Researcher: The target is an archaeal winged helix-turn-helix domain-containing protein: MGQAEVVNFLKKCEKPVTRKEIADGLNWDPIRVSRLLKDLLKGKDIDFIEHQRDEASKLVGYVLLRRTRFFFLVEGYGD

The starting antibody Fv, with heavy (HC) and light (LC) chains each numbered sequentially, is: VH: EVQLVQSGGDLVQPGGSLRLSCAVSGFKVKKRAMTWVRQAPGRGLEWVSLIFPLGVTYYADSVKGRFTISRDNSKNTLYLQMNSLRVEDTAVYYCARIPRYRGTDGKHAYWGQGTLVTVSS VL: DIQMTQSPSALSASVGDRVTITCQASQDIDSYLNWYQQKPGKAPKLLIYDASSLQTGVPSRFSGGGSGTDFTFTISSLQPEDIATYYCHQTYSLPFTFGQGTKVELK

Predicted starting complex, target first:
């Protein structure tokens, strides 16, 4: 329950996005999104790339406190 | 059989421009993250730029604002447009597909043959 | 930026020797670490990906281990064709940094 909605959200994204951006976009509790991301990573449906704090802050447009993961669908998802 | 065939290296003056090309066969550049890495003569490897399948790009601070990574998916070719070249940009430039974390094609690593860019008066 | 520090910077060893190279990351990179071999005038060649996974076609004398910040690369029995410079490379956090390299020479 919820994995398909996260995947559909990521399909519409033009760039990798943070957990917060996913949670805000779906209007869901961040804890639920975190669990779904963990499951999707384990299933190899999604991947992430990390940015250091300053660059991550520039990418999201507000100050982040630490290095931050940005999520996206694996290459060839649905194949 | 995968091949990455590079071209476009030259001797240029400081402030000049150059476009490097990387013609790819054996996989689609639009479906894979692609990277430029450089190596100054006698020095170590330095990551330069990355383009994602979605077209999002990333750059090392040393080249940000001066270099542009791009691709032409119809020609299956990766490019690096280098503007405002400096002496410290002198290096062999490699295009590559580099493995990332286990959720992707971790064992697929391919490098071009390298192309020399010399920036000198 | 995540700094990758290799040790040693250079070494000399005899054919048949066990060679160990270490790589330390300044921040946790999980297992997002690759090992490359590079010979003069050639592109780097991937030997190990994901810290410990042997690339297809790479001899079993090469191995890698570790996670987090501390990684090792081992050649169990050095061969003449293993003379090269070896680089670790993290692909966890942008910018994707390389170690400074370790030059391996015959004694």
């Amino acid at each position: 329950m919820g994995q398909a909605e996260v995947v559909n959200f990521l399909k519409k994204c033009e760039k990798p996005v943070t957990r917060k951006e996913i949670a805000d976009g779906l209007n869901w509790d961040p804890i639920r999104v975190s669990r779904l991301l963990k499951d999707l990573l384990k299933g190899k449906d999604i991947d992430f790339i990390e940015h250091q704090r300053d660059e991550a802050s520039k990418l999201v447009g507000y100050v982040l406190l630490r290095r931050t993961r940005f999520f996206f669908l694996v290459e060839g998802y649905g194949d | 059989e995968v091949q990455l065939v590079q071209s476009g290296g030259d001797l240029v003056q400081p402030g000049g421009s150059l476009r490097l090309s990387c013609a790819v066969s054996g996989f689609k550049v639009k479906k894979r993250a692609m990277t430029w890495v450089r190596q100054a003569p006698g020095r170590g490897l330095e990551w330069v730029s990355l383009i994602f399948p979605l077209g999002v790009t990333y750059y090392a601070d040393s080249v940000k604002g001066r270099f542009t990574i791009s691709r032409d998916n119809s020609k299956n070719t990766l490019y690096l447009q280098m503007n405002s070249l400096r002496v410290e940009d002198t290096a062999v430039y490699y295009c590559a597909r580099i493995p990332r974390y286990r959720g992707t094609d971790g064992k697929h690593a391919y490098w071009g043959q390298g192309t020399l860019v010399t920036v000198s008066s | 930026d995540i700094q990758m520090t290799q040790s040693p910077s250079a070494l000399s060893a005899s054919v048949g020797d066990r060679v160990t190279i270490t790589c330390q990351a300044s921040q946790d990179i999980d297992s997002y670490l690759n090992w490359y071999q590079q010979k003069p005038g050639k592109a780097p060649k991937l030997l190990i990906y994901d810290a410990s996974s042997l690339q297809t076609g790479v001899p079993s004398r090469f191995s890698g281990g570790g996670s987090g910040t501390d990684f090792t690369f081992t050649i169990s029995s050095l061969q003449p064709e293993d003379i090269a410079t070896y680089y670790c490379h993290q692909t966890y956090s942008l910018p994707f940094t390389f170690g400074q390299g370790t030059k391996v020479e015959l004694k």

Modeller: Every structure and outcome here is a computed prediction, unsupported by any experiment.

Researcher: The first step is LC Phe96Tyr, in CDR-L3, where the phenylalanine rests against target Ile49. What happens?

Modeller: The modelled interface deteriorates sharply, so the starting design remains the baseline. No reliable pose emerges. The added hydroxyl may be hard to accommodate beside a nonpolar side chain.

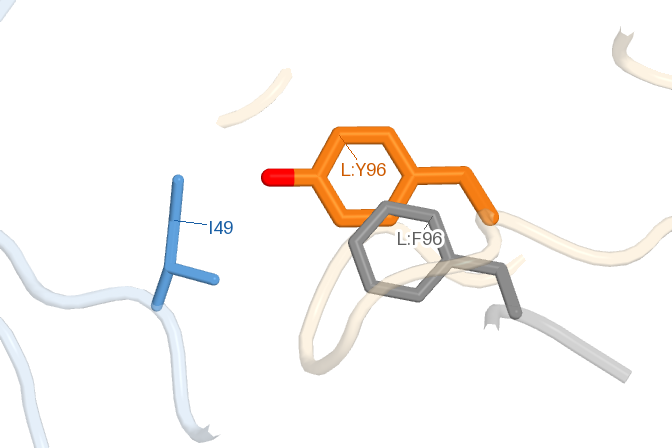
LC Phe96Tyr near target Ile49, with the old side chain gray, the new one orange and target residues blue. Throughout, dashed lines are the polar contacts of just the one model drawn; the text goes by what most predictions agree on, which may be fewer bonds.

Researcher: What about HC Thr104Pro? This CDR-H3 threonine has no consistent contact with the target.

Modeller: The result is about level, and threonine stays. Proline reaches target Val74, but that contact apparently adds little.

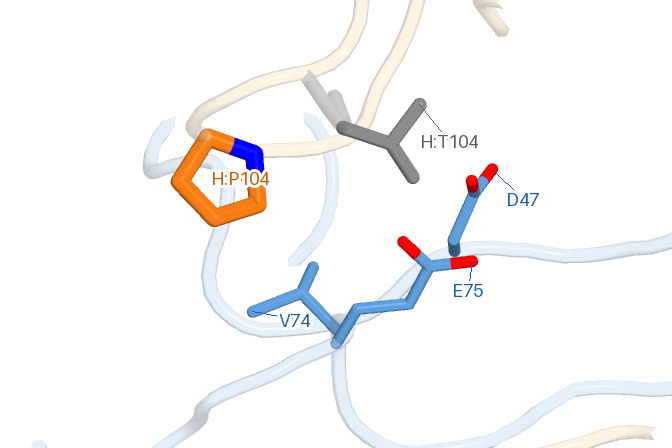
HC Thr104Pro with target Asp47, Val74 and Glu75.

Researcher: LC Leu94 lies against target Ile49 and His51, and its backbone hydrogen-bonds to that of target Glu50. How does Leu94Phe fare?

Modeller: It underperforms in silico and is dropped. The pose is too uncertain to read, though a bulkier ring could disturb the backbone pairing.

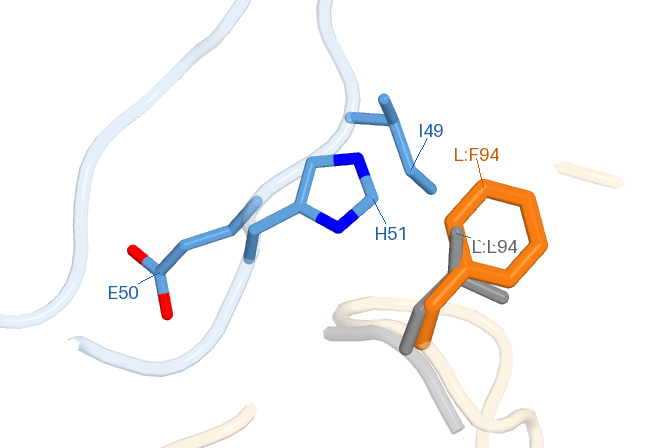
LC Leu94Phe with target Ile49, Glu50 and His51.

Researcher: HC Phe52Met and HC Tyr58Phe come together in CDR-H2. The phenylalanine touches target Pro16, Ile49 and Phe72, and the tyrosine touches target His51.

Modeller: With this pair the modelled interface deteriorates, and neither is kept. One edit removes a ring and the other a hydroxyl, but with no dependable pose and no separate comparison, the cause stays open.

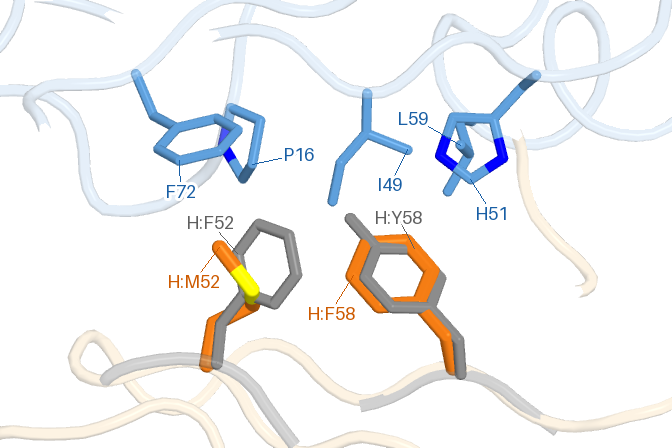
HC Phe52Met and Tyr58Phe with target Pro16, Ile49, His51 and Phe72.

Researcher: And HC Arg32Lys with HC Leu50Ile? The old residues only graze target Glu75 and Ile49, respectively.

Modeller: The pair underperforms badly in silico and is discarded. The binder cannot be placed with confidence, and such faint original contacts do not explain so large a loss.

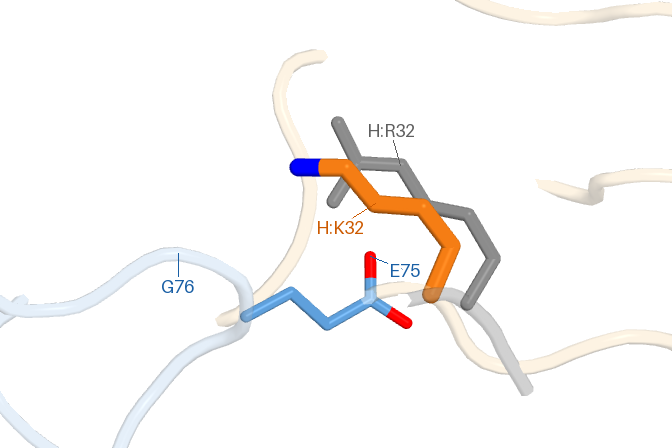
HC Arg32Lys with target Glu75 and Gly76.

Researcher: Next is LC Tyr92Arg, in CDR-L3. The tyrosine sits against target Phe48 and Glu50, shares a backbone hydrogen bond with that glutamate, and hydrogen-bonds to target Arg69.

Modeller: The modelled interface improves greatly, making this the baseline. Arginine keeps the packing and forms a salt bridge with target Glu50. That charge pairing probably outweighs the costs: the old hydrogen bonds go, target Arg67 and Arg69 put like charges nearby, and LC Leu94 loses target His51.

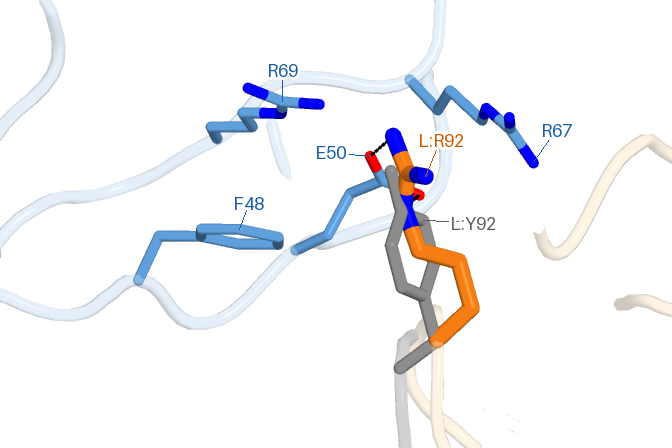
LC Tyr92Arg with target Phe48, Glu50, Arg67 and Arg69.

Researcher: In this baseline, LC Phe96 only brushes target Ile49. What does Phe96Ile do?

Modeller: It underperforms in silico, so phenylalanine stays. Isoleucine makes no lasting target contact, although LC Arg92 gains a backbone hydrogen bond with target Glu50. Since tyrosine also loses here, the site may need a purely nonpolar ring, perhaps to support the surrounding loops.

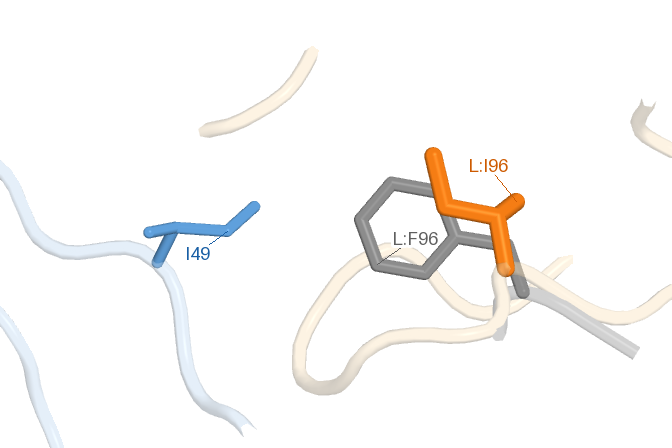
LC Phe96Ile with target Ile49.

Researcher: HC Pro53, in CDR-H2, leans on target Glu75. How does Pro53Gln compare?

Modeller: It comes out about even and is not adopted. Glutamine meets target Phe72 and hydrogen-bonds to the backbone of target Leu73. Target Glu75 gains packing from HC Arg32 and a salt bridge from HC Arg97, while HC Tyr101 reaches target Val74. More contacts need not mean stronger predicted binding.

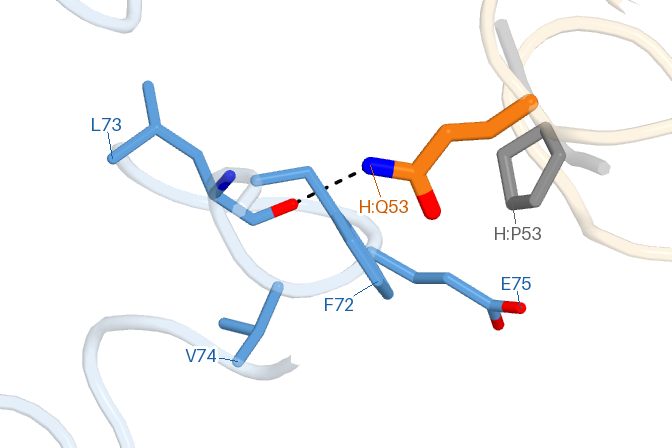
HC Pro53Gln with target Phe72, Leu73, Val74 and Glu75.

Researcher: Now HC Phe52Asp is paired with the reversion LC Arg92Tyr. The phenylalanine covers target Pro16, Ile49 and Phe72, while the arginine touches target Phe48 and salt-bridges to target Glu50.

Modeller: The modelled interface deteriorates severely, and the baseline holds. The binder shifts, bringing the aspartate against target Tyr77. LC Tyr92 recovers its earlier contacts, but the salt bridge goes, as do hydrogen bonds from LC Gln27 and Asp28 to target Arg67. A charge probably suits the nonpolar patch poorly, though the reversion alone could cost a great deal.

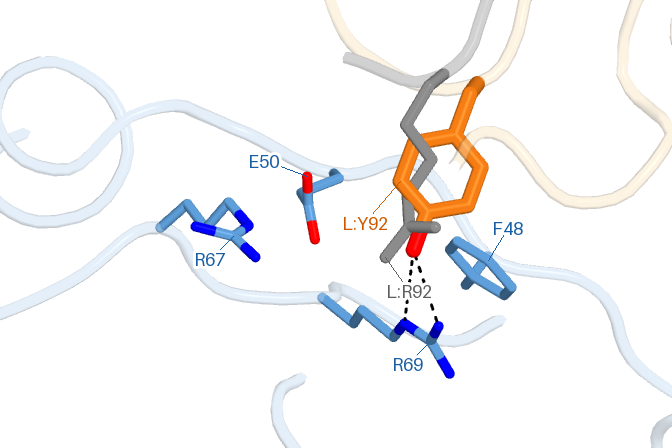
LC Arg92Tyr with target Phe48, Glu50, Arg67 and Arg69.

Researcher: What about HC Lys31Asp with HC Phe52Leu? The lysine, in CDR-H1, scarcely reaches target Glu75, and the phenylalanine covers that same patch.

Modeller: Together they outperform the baseline in silico, and both carry forward. Leucine keeps target Pro16, Ile49 and Phe72, while aspartate remains peripheral. HC Leu54 gains target Lys15 and Pro16, and HC Arg32 hydrogen-bonds to the backbone of target Gly76, though LC Ser93 loses its bond to target Gln52. A smaller hydrophobic residue may let CDR-H2 settle closer, but this step cannot separate the edits.

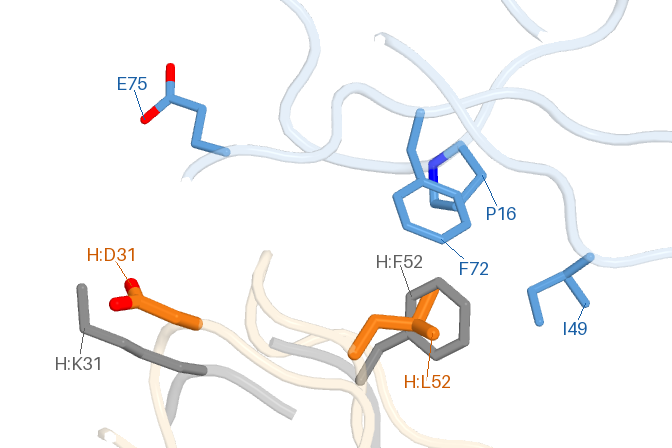
HC Phe52Leu and Lys31Asp with target Pro16, Ile49, Phe72 and Glu75.

Researcher: LC Tyr32, in CDR-L1, rests on target Phe48. What comes of Tyr32Arg?

Modeller: Little changes overall, so tyrosine is retained. Arginine keeps that contact and salt-bridges to target Asp47, and CDR-L3 gains contacts. However, LC Asp30 loses its salt bridge with target Arg69, so the changes may cancel.

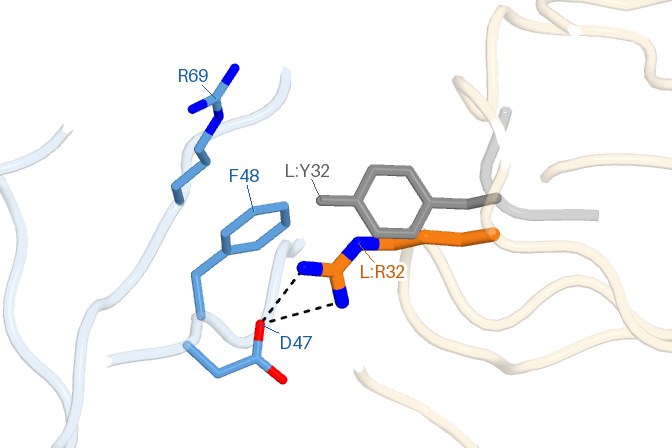
LC Tyr32Arg with target Asp47, Phe48 and Arg69.

Researcher: HC Tyr101Trp replaces a CDR-H3 ring that touches target Tyr77. What is the result?

Modeller: Roughly a tie, which leaves the baseline alone. Tryptophan spreads across target Asp47, Val74 and Tyr77, but covering more of this area seems to bring no advantage.

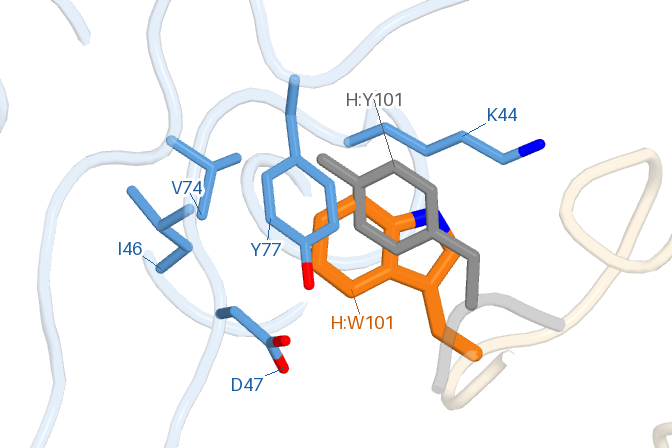
HC Tyr101Trp with target Lys44, Ile46, Asp47, Val74 and Tyr77.

Researcher: And HC Tyr101Phe, starting from the same contact with target Tyr77?

Modeller: Here the modelled interface improves, and the edit joins the baseline. The ring moves onto target Ile49 and Phe72, beside HC Leu52. Lacking the polar group of tyrosine or tryptophan, it plausibly suits this hydrophobic patch better. LC Arg92 gains packing on target Phe48, and LC Ser93 hydrogen-bonds to target Gln52 and the Glu50 backbone. In exchange, HC Arg32, HC Leu54 and LC Asp30 lose contacts with target Gly76, Pro16 and Arg69, respectively.

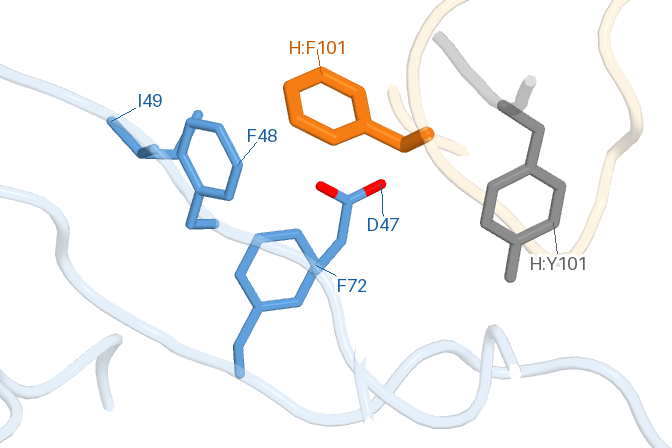
HC Tyr101Phe with target Asp47, Phe48, Ile49 and Phe72, the old binder overlaid on the new pose.

Researcher: This step combines HC Arg32Tyr and LC Asp28Glu. The arginine skims target Glu75 and Asp79, and the aspartate's backbone hydrogen-bonds to target Arg67.

Modeller: The prediction hardly moves, and neither is taken up. Tyrosine finds no stable contact, while glutamate preserves the backbone bond. Neither side chain appears central to this interface.

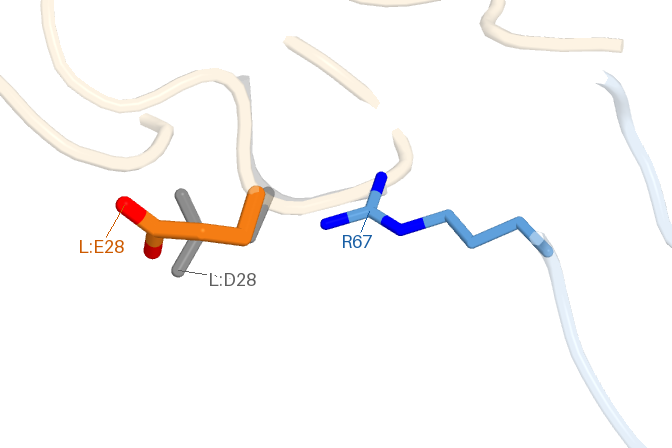
LC Asp28Glu with target Arg67.

Researcher: How about HC Leu52Tyr with LC Arg92Ile? The leucine touches target Ile49 and Phe72, and the arginine lies on target Phe48 and Glu50, forming its salt bridge.

Modeller: That design underperforms by a wide margin in silico and is set aside. Both new residues keep the packing, with tyrosine adding target Pro16 and isoleucine a backbone bond to target Glu50. But that glutamate loses the salt bridge and a hydrogen bond from LC Ser93, and HC Asp105 nears the like-charged target Glu75. Losing the charge pair is a plausible cause, although the tyrosine may contribute.

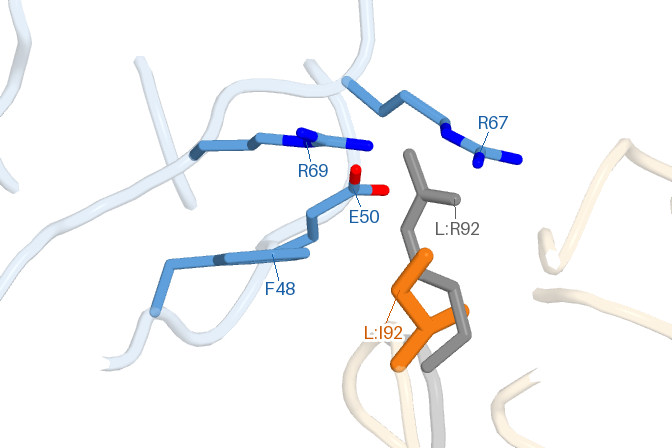
LC Arg92Ile with target Phe48, Glu50, Arg67 and Arg69.

Researcher: HC Asp31Lys restores the original residue where aspartate makes only glancing contact with target Glu75. Does it matter?

Modeller: The outcome is essentially unchanged, and aspartate stays. Lysine grazes target Tyr77, which HC Arg32 and Pro53 now also touch, and HC Arg32 salt-bridges to target Asp79. This suggests that HC Phe52Leu supplies most of the earlier pair's gain.

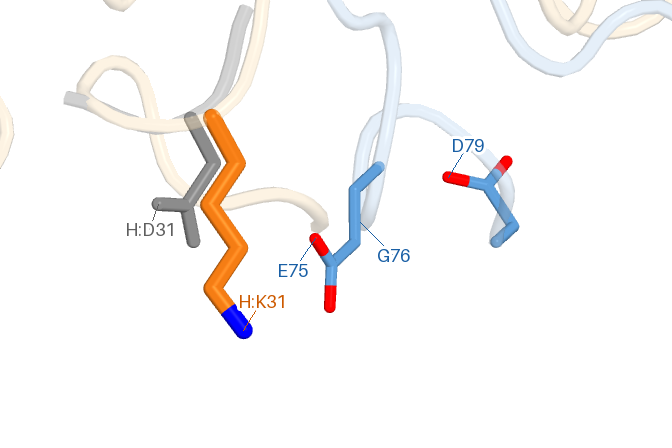
HC Asp31Lys with target Glu75, Gly76 and Asp79.

Researcher: What does HC Leu52Glu do, given the leucine's place against target Ile49 and Phe72?

Modeller: The modelled interface deteriorates steeply, so leucine remains. Glutamate leaves both residues and touches only target Pro16. HC Arg100 also loses its salt bridge to target Asp47 and its hydrogen bond to the target Phe48 backbone. Burying a carboxylate on the hydrophobic patch is probably too costly.

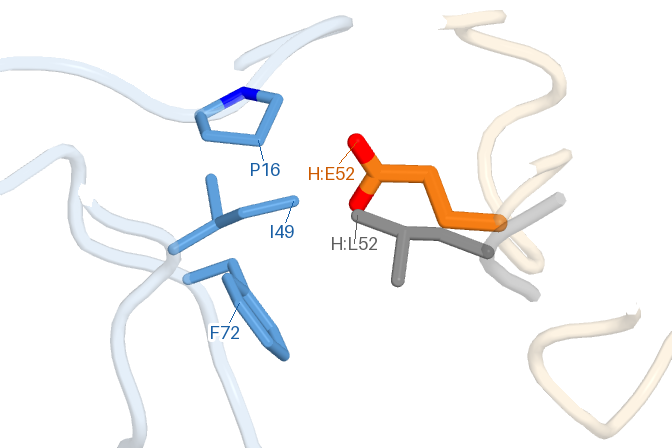
HC Leu52Glu with target Pro16, Ile49 and Phe72.

Researcher: Which design is best overall?

Modeller: The one carrying LC Tyr92Arg with HC Lys31Asp, Phe52Leu and Tyr101Phe. It far outperforms the start in silico, with a confidently predicted interface. Its sequence is: VH: EVQLVQSGGDLVQPGGSLRLSCAVSGFKVKDRAMTWVRQAPGRGLEWVSLILPLGVTYYADSVKGRFTISRDNSKNTLYLQMNSLRVEDTAVYYCARIPRFRGTDGKHAYWGQGTLVTVSS VL: DIQMTQSPSALSASVGDRVTITCQASQDIDSYLNWYQQKPGKAPKLLIYDASSLQTGVPSRFSGGGSGTDFTFTISSLQPEDIATYYCHQTRSLPFTFGQGTKVELK

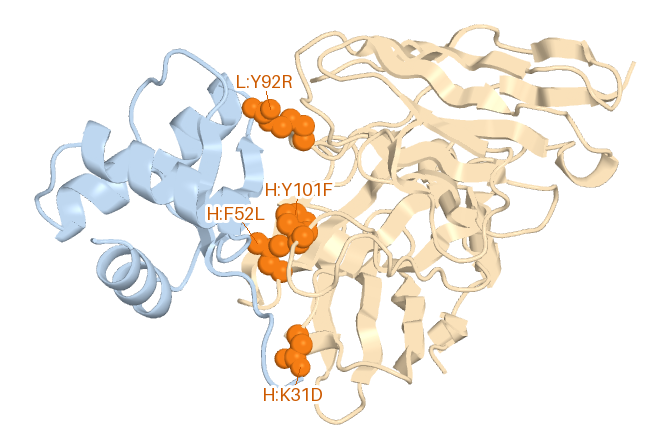
The whole final complex, with the target pale blue, the binder pale orange and side chains that differ from the start as orange spheres.

Researcher: So what does this target want from a binder?

Modeller: The predictions favor nonpolar side chains over target Ile49 and Phe72, namely leucine at HC 52 and phenylalanine at HC 101, together with arginine at LC 92 to pair with target Glu50. LC Ser93 and the LC Leu94 backbone hydrogen-bond to the same strand. Around them, HC Arg100 and Lys64 pair with target Asp47 and Glu55, LC Tyr32 covers target Phe48, and LC Gln27 and Asp28 hold target Arg67. HC Leu54, Val56 and Tyr58 extend the packing to target Lys15, Pro16 and His51.

They also favor keeping LC Leu94 and Phe96, avoiding an acidic residue at HC 52, and treating even conservative swaps cautiously, as with HC Arg32Lys plus Leu50Ile. Extra contacts from target Val74 to Asp79 bring no clear predicted benefit.